Q: What surface does the nanobody cover on this target, the protein component of ribonuclease P from Cytophagales?

Target: MKFTFPKSERLHSKKLIQELFNEGSSFYLYPFKIIFLPKEDLTSNQVLVSVSKKKFKKAVTRNKIKRLIKEAYRLNKHSLDPDADTSSKALIGYIYTGKEVMPFDFIESKLKKSLLRLRKELVESKDP

Starting nanobody: EVQLVESGGGQVETGGSLRLSCQASGSTFSTSLVAWFRQRPGKEREFVATINDTGTRTTYGSSVKGRFTISRDNAKSTVYLQMNSLKPEDTAVYYCYASSLFSESWGQGTQVTVSS

The two are predicted to dock like this:
């Protein structure tokens, strides 16, 4: 029911990605750097997952890390938009900063905490 | 804020055992994920083991699975790493890591040396 991660929630637009990195706010929560940018014209949150090609040379390894992060997000994204609260939708970037492939339980635990932090940031940005 | 102090390191012969302790101060230990990492001489820091806040789920790095056991005692704000069947390649500084909702902390590390 709440476990889908459709194409509409995946950030692919070159223009929006550039805007996220240029104008977004960020925080660190090991093993992530999280960048976010609220946008009023979004109908859904859009998520980018990035794993450094320089740090992880094998594509199979990068894809494994991306799948772990996307799976954790898919299972837990409801905590970002829990109710009829009309908090702004956002562009969100998860940049993996770990030096090795962390286990799923570790990634999921840390991603859950990042979603709570993001919810707080997005509510506060709407009410200056 | 969580402050972490590791203990139990030292020198041991190949095949021997050591038990590391990570004692935390702070109000959020019982809700913290805890992990052990190690840094071997000249190498990057690597994952060793992790345990969830309730102690019901544990995960191990492939090089230590079956030999090391992570556990926790939330009443004592302590995490343990039982290291059995030690090998020279287990020689490293072992670091405790804890993460709560608003903070994360690394311990100072404890040296483990496994002699042949």
């Amino acid at each position: 029911m709440k476990f889908t991660f459709p194409k509409s929630e995946r950030l692919h637009s070159k223009k929006l990605i550039q805007e996220l990195f240029n104008e977004g706010s960020s925080f660190y929560l090991y093993p992530f750097k999280i960048i976010f940018l609220p946008k009023e014209d979004l109908t859904s949150n859009q998520v980018l997952v990035s794993v450094s090609k320089k740090k992880f040379k094998k594509a199979v390894t990068r894809n494994k890390i991306k799948r772990l992060i996307k799976e954790a997000y898919r299972l837990n994204k409801h905590s970002l938009d829990p109710d009829a609260d009309t908090s702004s939708k956002a562009l969100i970037g998860y940049i993996y900063t770990g030096k090795e492939v962390m286990p799923f339980d570790f990634i999921e635990s840390k991603l859950k905490k990042s979603l709570l932090r993001l919810r707080k940031e997005l509510v506060e940005s709407k009410d200056p | 804020e969580v402050q972490l102090v590791e203990s139990g390191g030292g020198q041991v012969e190949t095949g021997g055992s050591l038990r590391l302790s990570c004692q935390a101060s702070g109000s959020t230990f019982s809700t913290s994920l805890v992990a052990w990492f190690r840094q071997r001489p000249g190498k990057e820091r690597e994952f060793v083991a992790t345990i969830n806040d309730t102690g019901t789920r544990t995960t191990y790095g492939s090089s230590v699975k079956g030999r090391f056991t992570i556990s926790r005692d939330n009443a004592k704000s302590t995490v343990y790493l039982q290291m059995n069947s030690l090998k020279p390649e287990d020689t490293a500084v072992y670091y405790c890591y804890a993460s709560s909702l608003f903070s994360e902390s690394w311990g100072q590390g404890t040296q483990v040396t496994v002699s042949s």

A: It covers a helix bearing target residues D105, F106, K110, K113 and L116, along with loop residues Y30, E100, M102 and P103. Numbering runs sequentially along each chain, without an antibody scheme. All structures and binding outcomes here are computed, not measured.

Q: With the starting nanobody as the reference, what does S99→A in CDR3 do?

A: Predicted binding is weaker. Serine hydrogen-bonds to target K110 and rests against it. The mutant has no reliable pose, but the missing hydroxyl is a plausible cause.

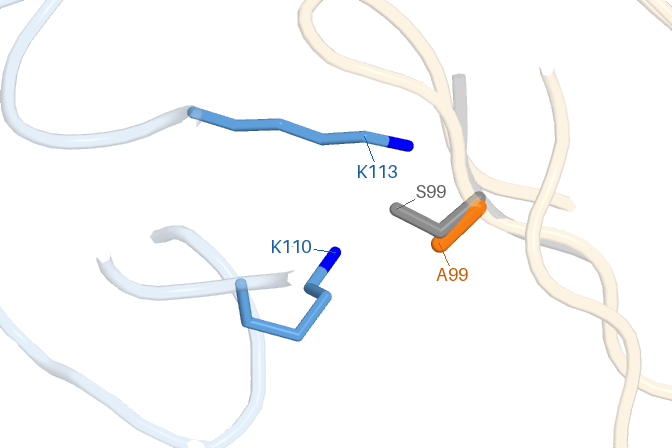
S99→A on the earlier pose, with the old side chain gray, the new one orange, and target K110 and K113 blue. Each close-up shows one of several predicted models, with close polar atoms joined by dashes; only those that persist from model to model count as bonds in the text.

Q: And F102→D, in the same loop?

A: Predicted binding is about the same, so the reference stays. Phenylalanine only grazes target K120, and aspartate only grazes target K113, suggesting that neither contributes much here.

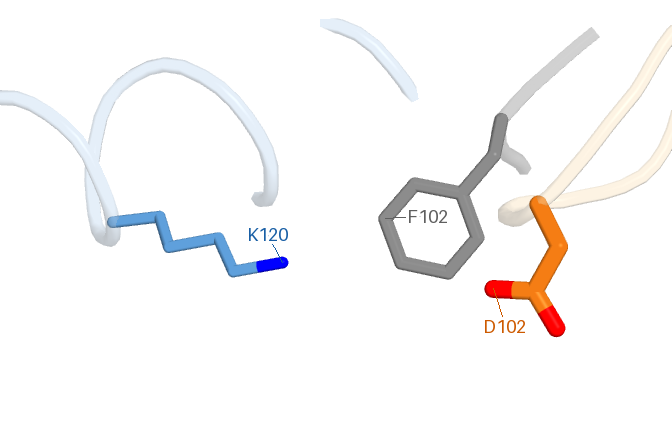
F102→D with target K120.

Q: What about R57→T with T58→I in CDR2?

A: The pair gives weaker predicted binding. R57 forms a salt bridge with target D105, while T58 has no steady partner. Losing that bridge may be the cost, though the mutant's placement is uncertain and neither replacement is isolated.

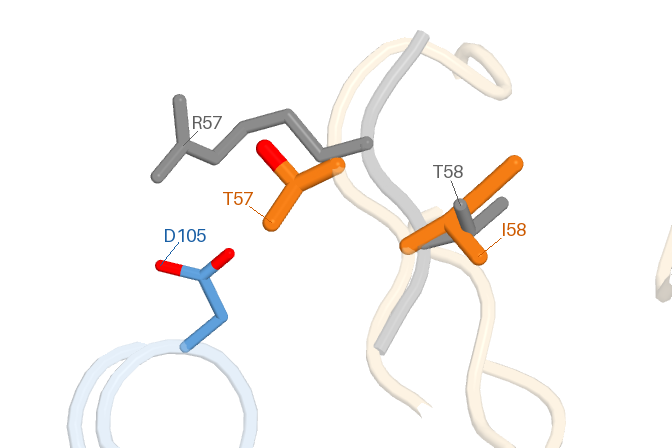
R57→T and T58→I on the earlier pose, with target D105.

Q: How does T50→G in CDR2 fare?

A: Binding is predicted to be much weaker. Threonine merely brushes target P103 and F106, and the mutant has no dependable pose, so the contacts leave this loss unexplained.

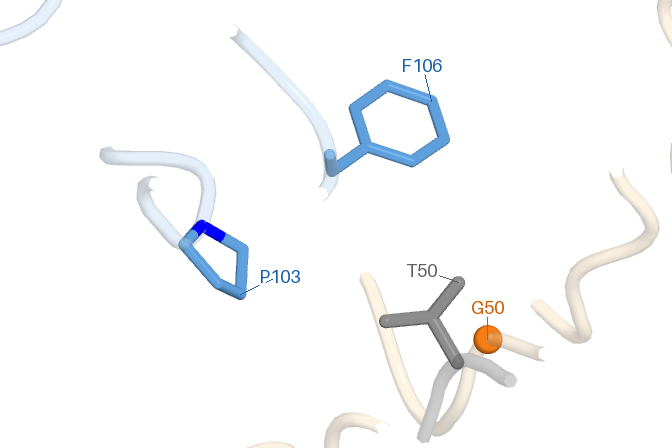
T50→G with target P103 and F106.

Q: And T50→D?

A: Again predicted binding is much weaker, with no clear pose. Threonine's branched, neutral side chain may support the binder surface facing target P103 and F106, in a way neither glycine nor a charged group can.

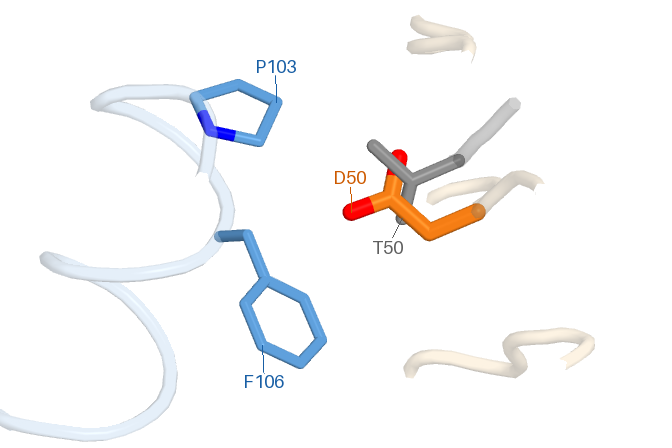
T50→D with target P103 and F106.

Q: What happens with E104→G in CDR3?

A: This mutant's predicted binding is far weaker. Glutamate forms a salt bridge with target K110, which glycine cannot do. That loss, or a looser loop, may be why no convincing complex emerges.

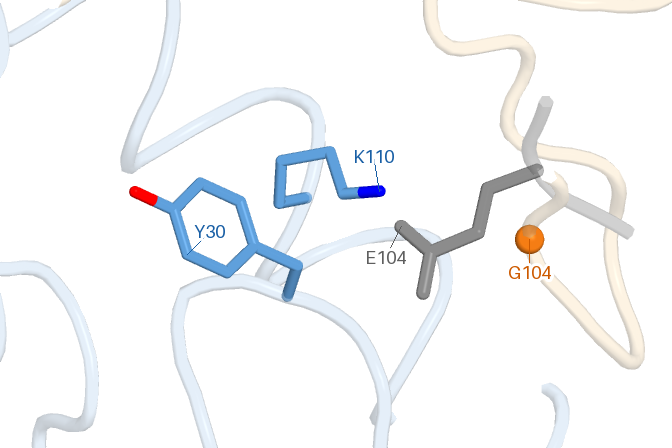
E104→G with target Y30 and K110.

Q: Suppose R57→Y comes with L101→D in CDR3?

A: Much weaker binding is predicted. The replacements remove both the charge that pairs with target D105 and the leucine lying against target K113 and L116. Either could matter, and the new contacts are uncertain.

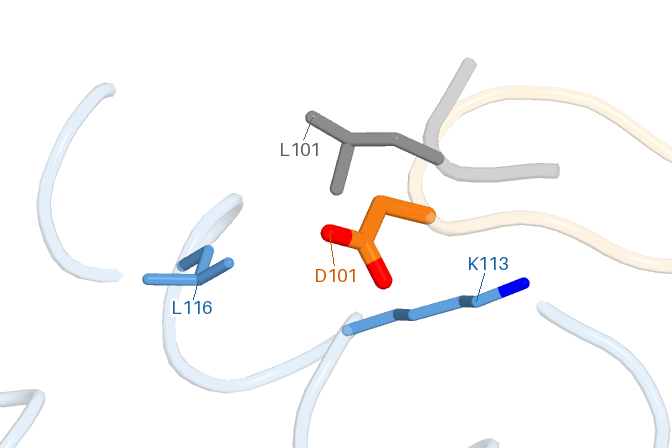
L101→D on the earlier pose, with target K113 and L116.

Q: What does T59→N in CDR2 do?

A: Predicted binding is much stronger, and this mutant becomes the reference. Threonine and asparagine both sit against target P103, so that contact does not explain the gain.

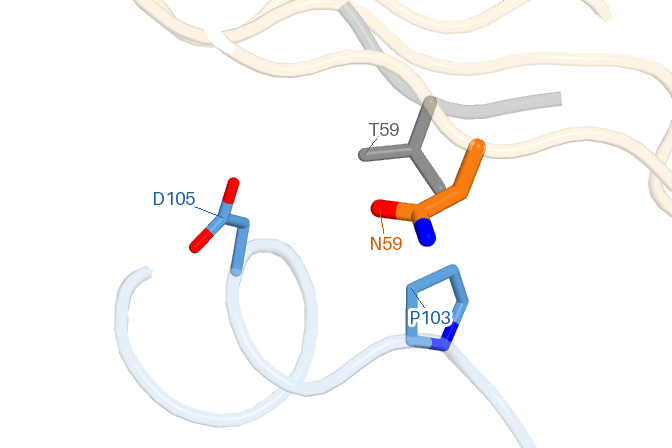
T59→N with target P103 and D105.

Q: From there, what about R57→V with N59→Y?

A: Together they make predicted binding far weaker, with no trustworthy pose. Valine cannot keep the salt bridge to target D105, and tyrosine may be too bulky for asparagine's place against target P103. Their effects cannot be separated.

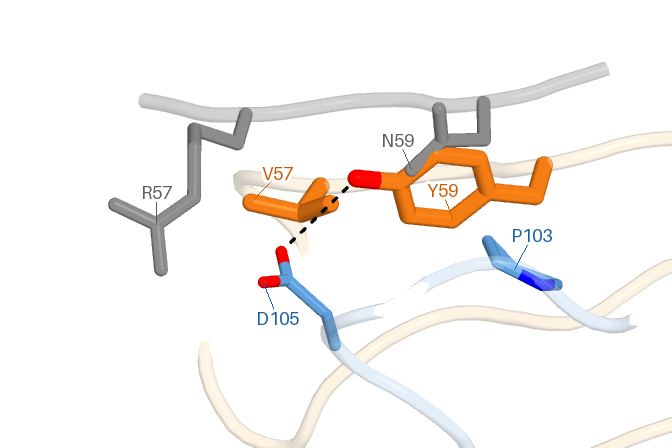
R57→V and N59→Y with target P103 and D105.

Q: How does E104→D compare?

A: Predicted binding is essentially unchanged, and the reference keeps glutamate. The shorter acid retains the salt bridge to target K110 and adds one to K113. An extra ion pair may bring little when water competes for both charges.

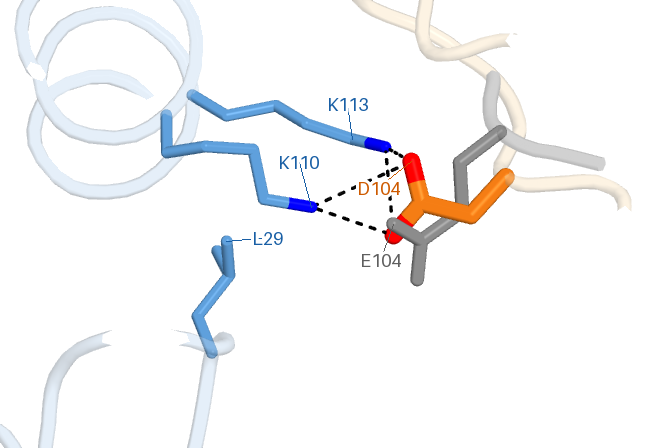
E104→D with target L29, K110 and K113.

Q: And L101→Y?

A: It leaves predicted binding much weaker. In this reference, leucine lies against target K112 and L116. Tyrosine meets K113 and L116 instead, and the pose shifts. New contacts appear, including a hydrogen bond from binder N59 to target D105, but binder L33, F37 and S103 lose contacts with target D105, F106 and K113, respectively. The larger ring may force a poorer overall fit.

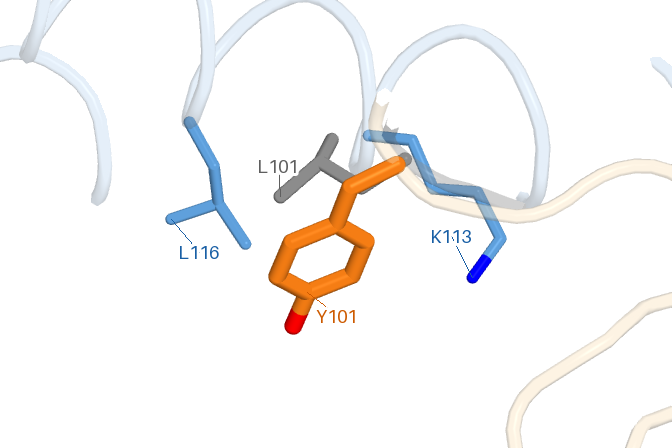
L101→Y with target K113 and L116, the old binder laid onto the new pose.

Q: What comes of N52→S in CDR2 with Y97→I in CDR3?

A: The prediction is far weaker binding. N52 hardly reaches target D105, whereas Y97 leans on target F106 and hydrogen-bonds to K110. Losing tyrosine's ring and hydroxyl seems the likelier cause, but the replacements come together and the pose is unresolved.

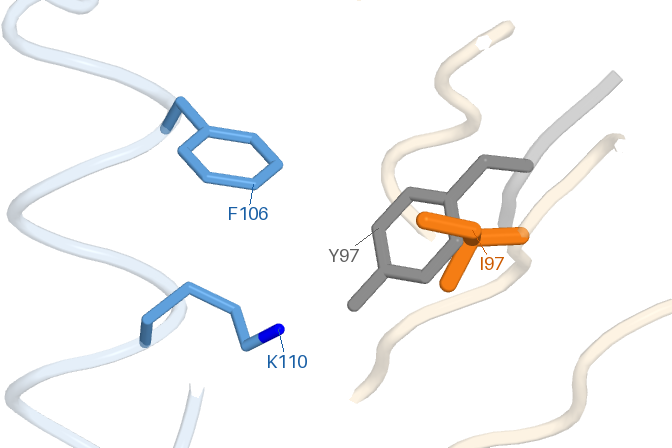
Y97→I with target F106 and K110.

Q: What about S99→E with L101→D?

A: Predicted binding is weaker. Where serine makes only glancing contacts in this reference, glutamate hydrogen-bonds to target S109 and forms a salt bridge with K110. Aspartate pairs with target K113. However, leucine's packing against target K112 and L116 goes, as does the backbone hydrogen bond from binder S103 to target K113. The new charge pairs apparently do not repay those losses.

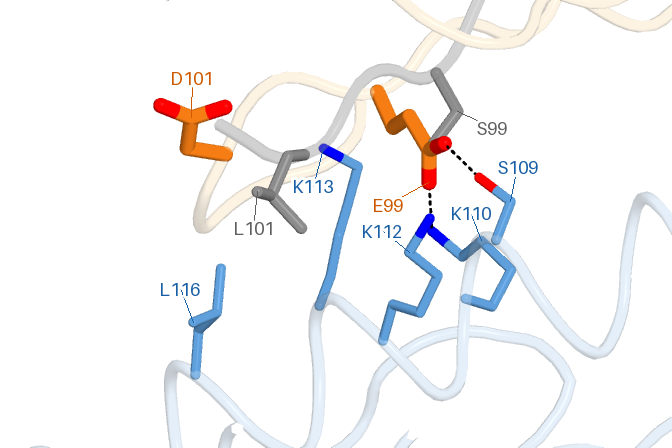
S99→E and L101→D with target S109, K110, K112, K113 and L116.

Q: And L33→T in CDR1 with L101→Y?

A: This pair is predicted to bind much more weakly and cannot be placed reliably. L33 contacts target D105, F106 and S109, which a smaller, polar threonine may cover poorly. Yet L101→Y alone already costs a lot, so threonine's share is unknown.

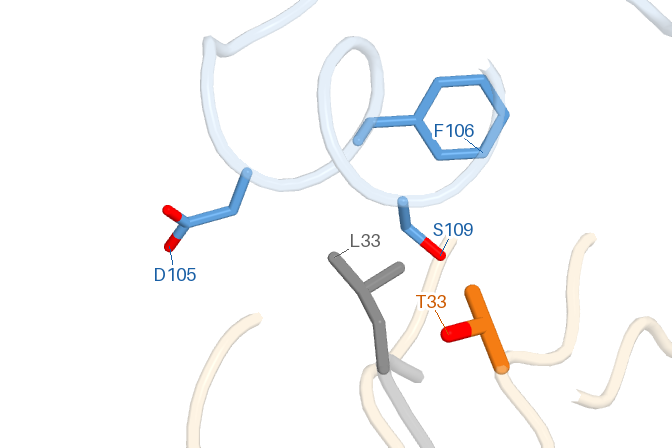
L33→T with target D105, F106 and S109.

Q: How about L101→K with F102→A?

A: Predicted binding becomes far weaker. In this reference, both original side chains lie against target L116, and the leucine also meets K112. Lost hydrophobic cover or repulsion from the target's lysines could be responsible, though there is no firm pose to judge from.

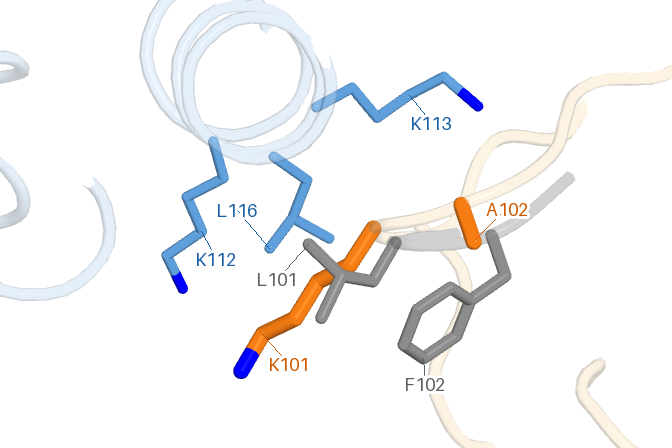
L101→K and F102→A on the earlier pose, with target K112, K113 and L116.

Q: What happens with S100→P and E104→D in CDR3?

A: Much stronger binding is predicted, making this mutant the reference. Proline, like serine, only skims target K113. Binder position 104 trades its salt bridge with target K110 for packing against L29 and Y30 and a hydrogen bond to the Y30 backbone. Binder A35 gains contact with target F106, and binder Y97 with target Y30 and K110. Meanwhile, binder L33 leaves target D105, and binder L101 leaves target K112 and L116.

Since E104→D alone changes little, proline appears necessary, by itself or in concert with aspartate. Its ring restricts the backbone and may hold CDR3 in a better-fitting shape.

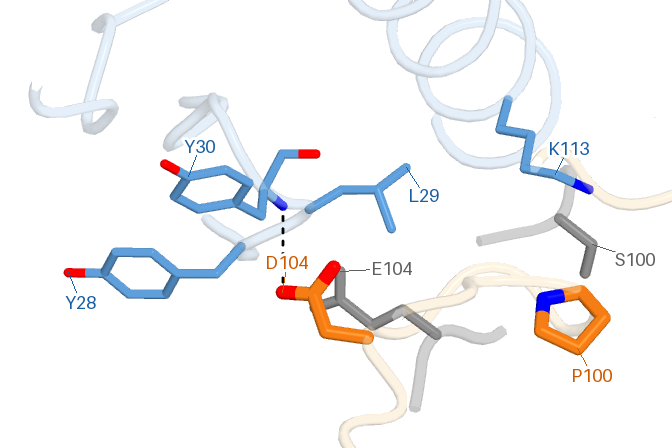
S100→P and E104→D with target Y28, L29, Y30 and K113, the old binder laid onto the new pose.

Q: And P100→Y?

A: Predicted binding is much weaker, so proline stays. Both residues scarcely touch target K113, but in the mutant, binder Y97 loses its packing against target Y30 and K110, and binder F102 against target K113. This fits the idea that position 100 acts through loop shape.

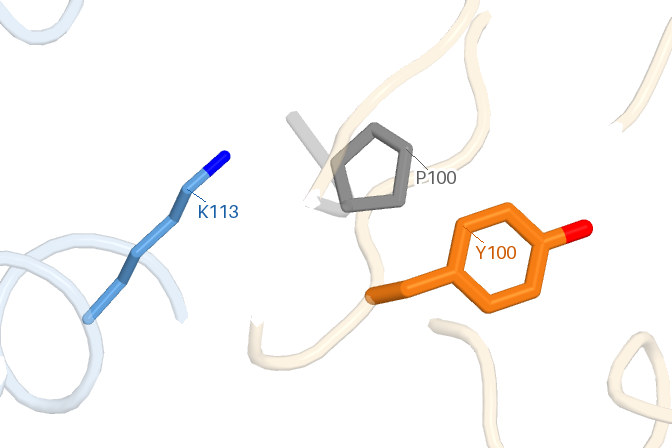
P100→Y with target K113.

Q: Which design comes out best overall?

A: The one carrying T59→N, S100→P and E104→D. Its predicted binding is much stronger than the starting nanobody's, and its interface is modelled with confidence.

Final nanobody: EVQLVESGGGQVETGGSLRLSCQASGSTFSTSLVAWFRQRPGKEREFVATINDTGTRTNYGSSVKGRFTISRDNAKSTVYLQMNSLKPEDTAVYYCYASPLFSDSWGQGTQVTVSS

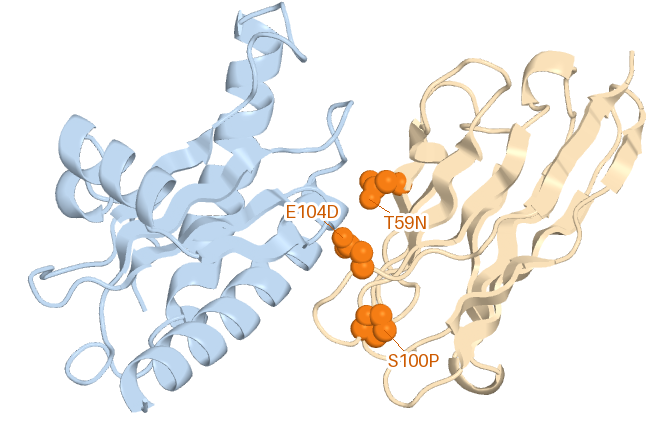
The final complex, with the target pale blue, the binder pale orange, and side chains that differ from the start as orange spheres.

Q: What does this target want from a binder?

A: The predictions favor a hydrophobic and aromatic center. Binder L33, A35, F37 and Y97 gather around target F106, with F37 and Y97 also covering target Y30, while binder F47 lies over target M102 and P103.

Around that center, they favor matched charges and hydrogen bonds: binder R57 with target D105, binder E44 with target K99, and binder S99 and Y97 with target K110. Asparagine suits binder position 59, beside target P103. In CDR3, they favor proline at 100 together with a short acid at 104 reaching the target Y30 backbone. In that arrangement, the ring of binder F102 lies along target K113, L116 and R117, although it seems dispensable in the starting design.

They disfavor glycine or aspartate at binder position 50, alanine at 99, glycine at 104, and tyrosine at 100 or 101. Replacing R57 or Y97, or putting a charge at 101, also looks risky, though that evidence comes only from paired replacements. Extra salt bridges to the target's lysine-rich helix bring no predicted gain in these mutants, so close packing and a well-shaped CDR3 appear to be the better priorities.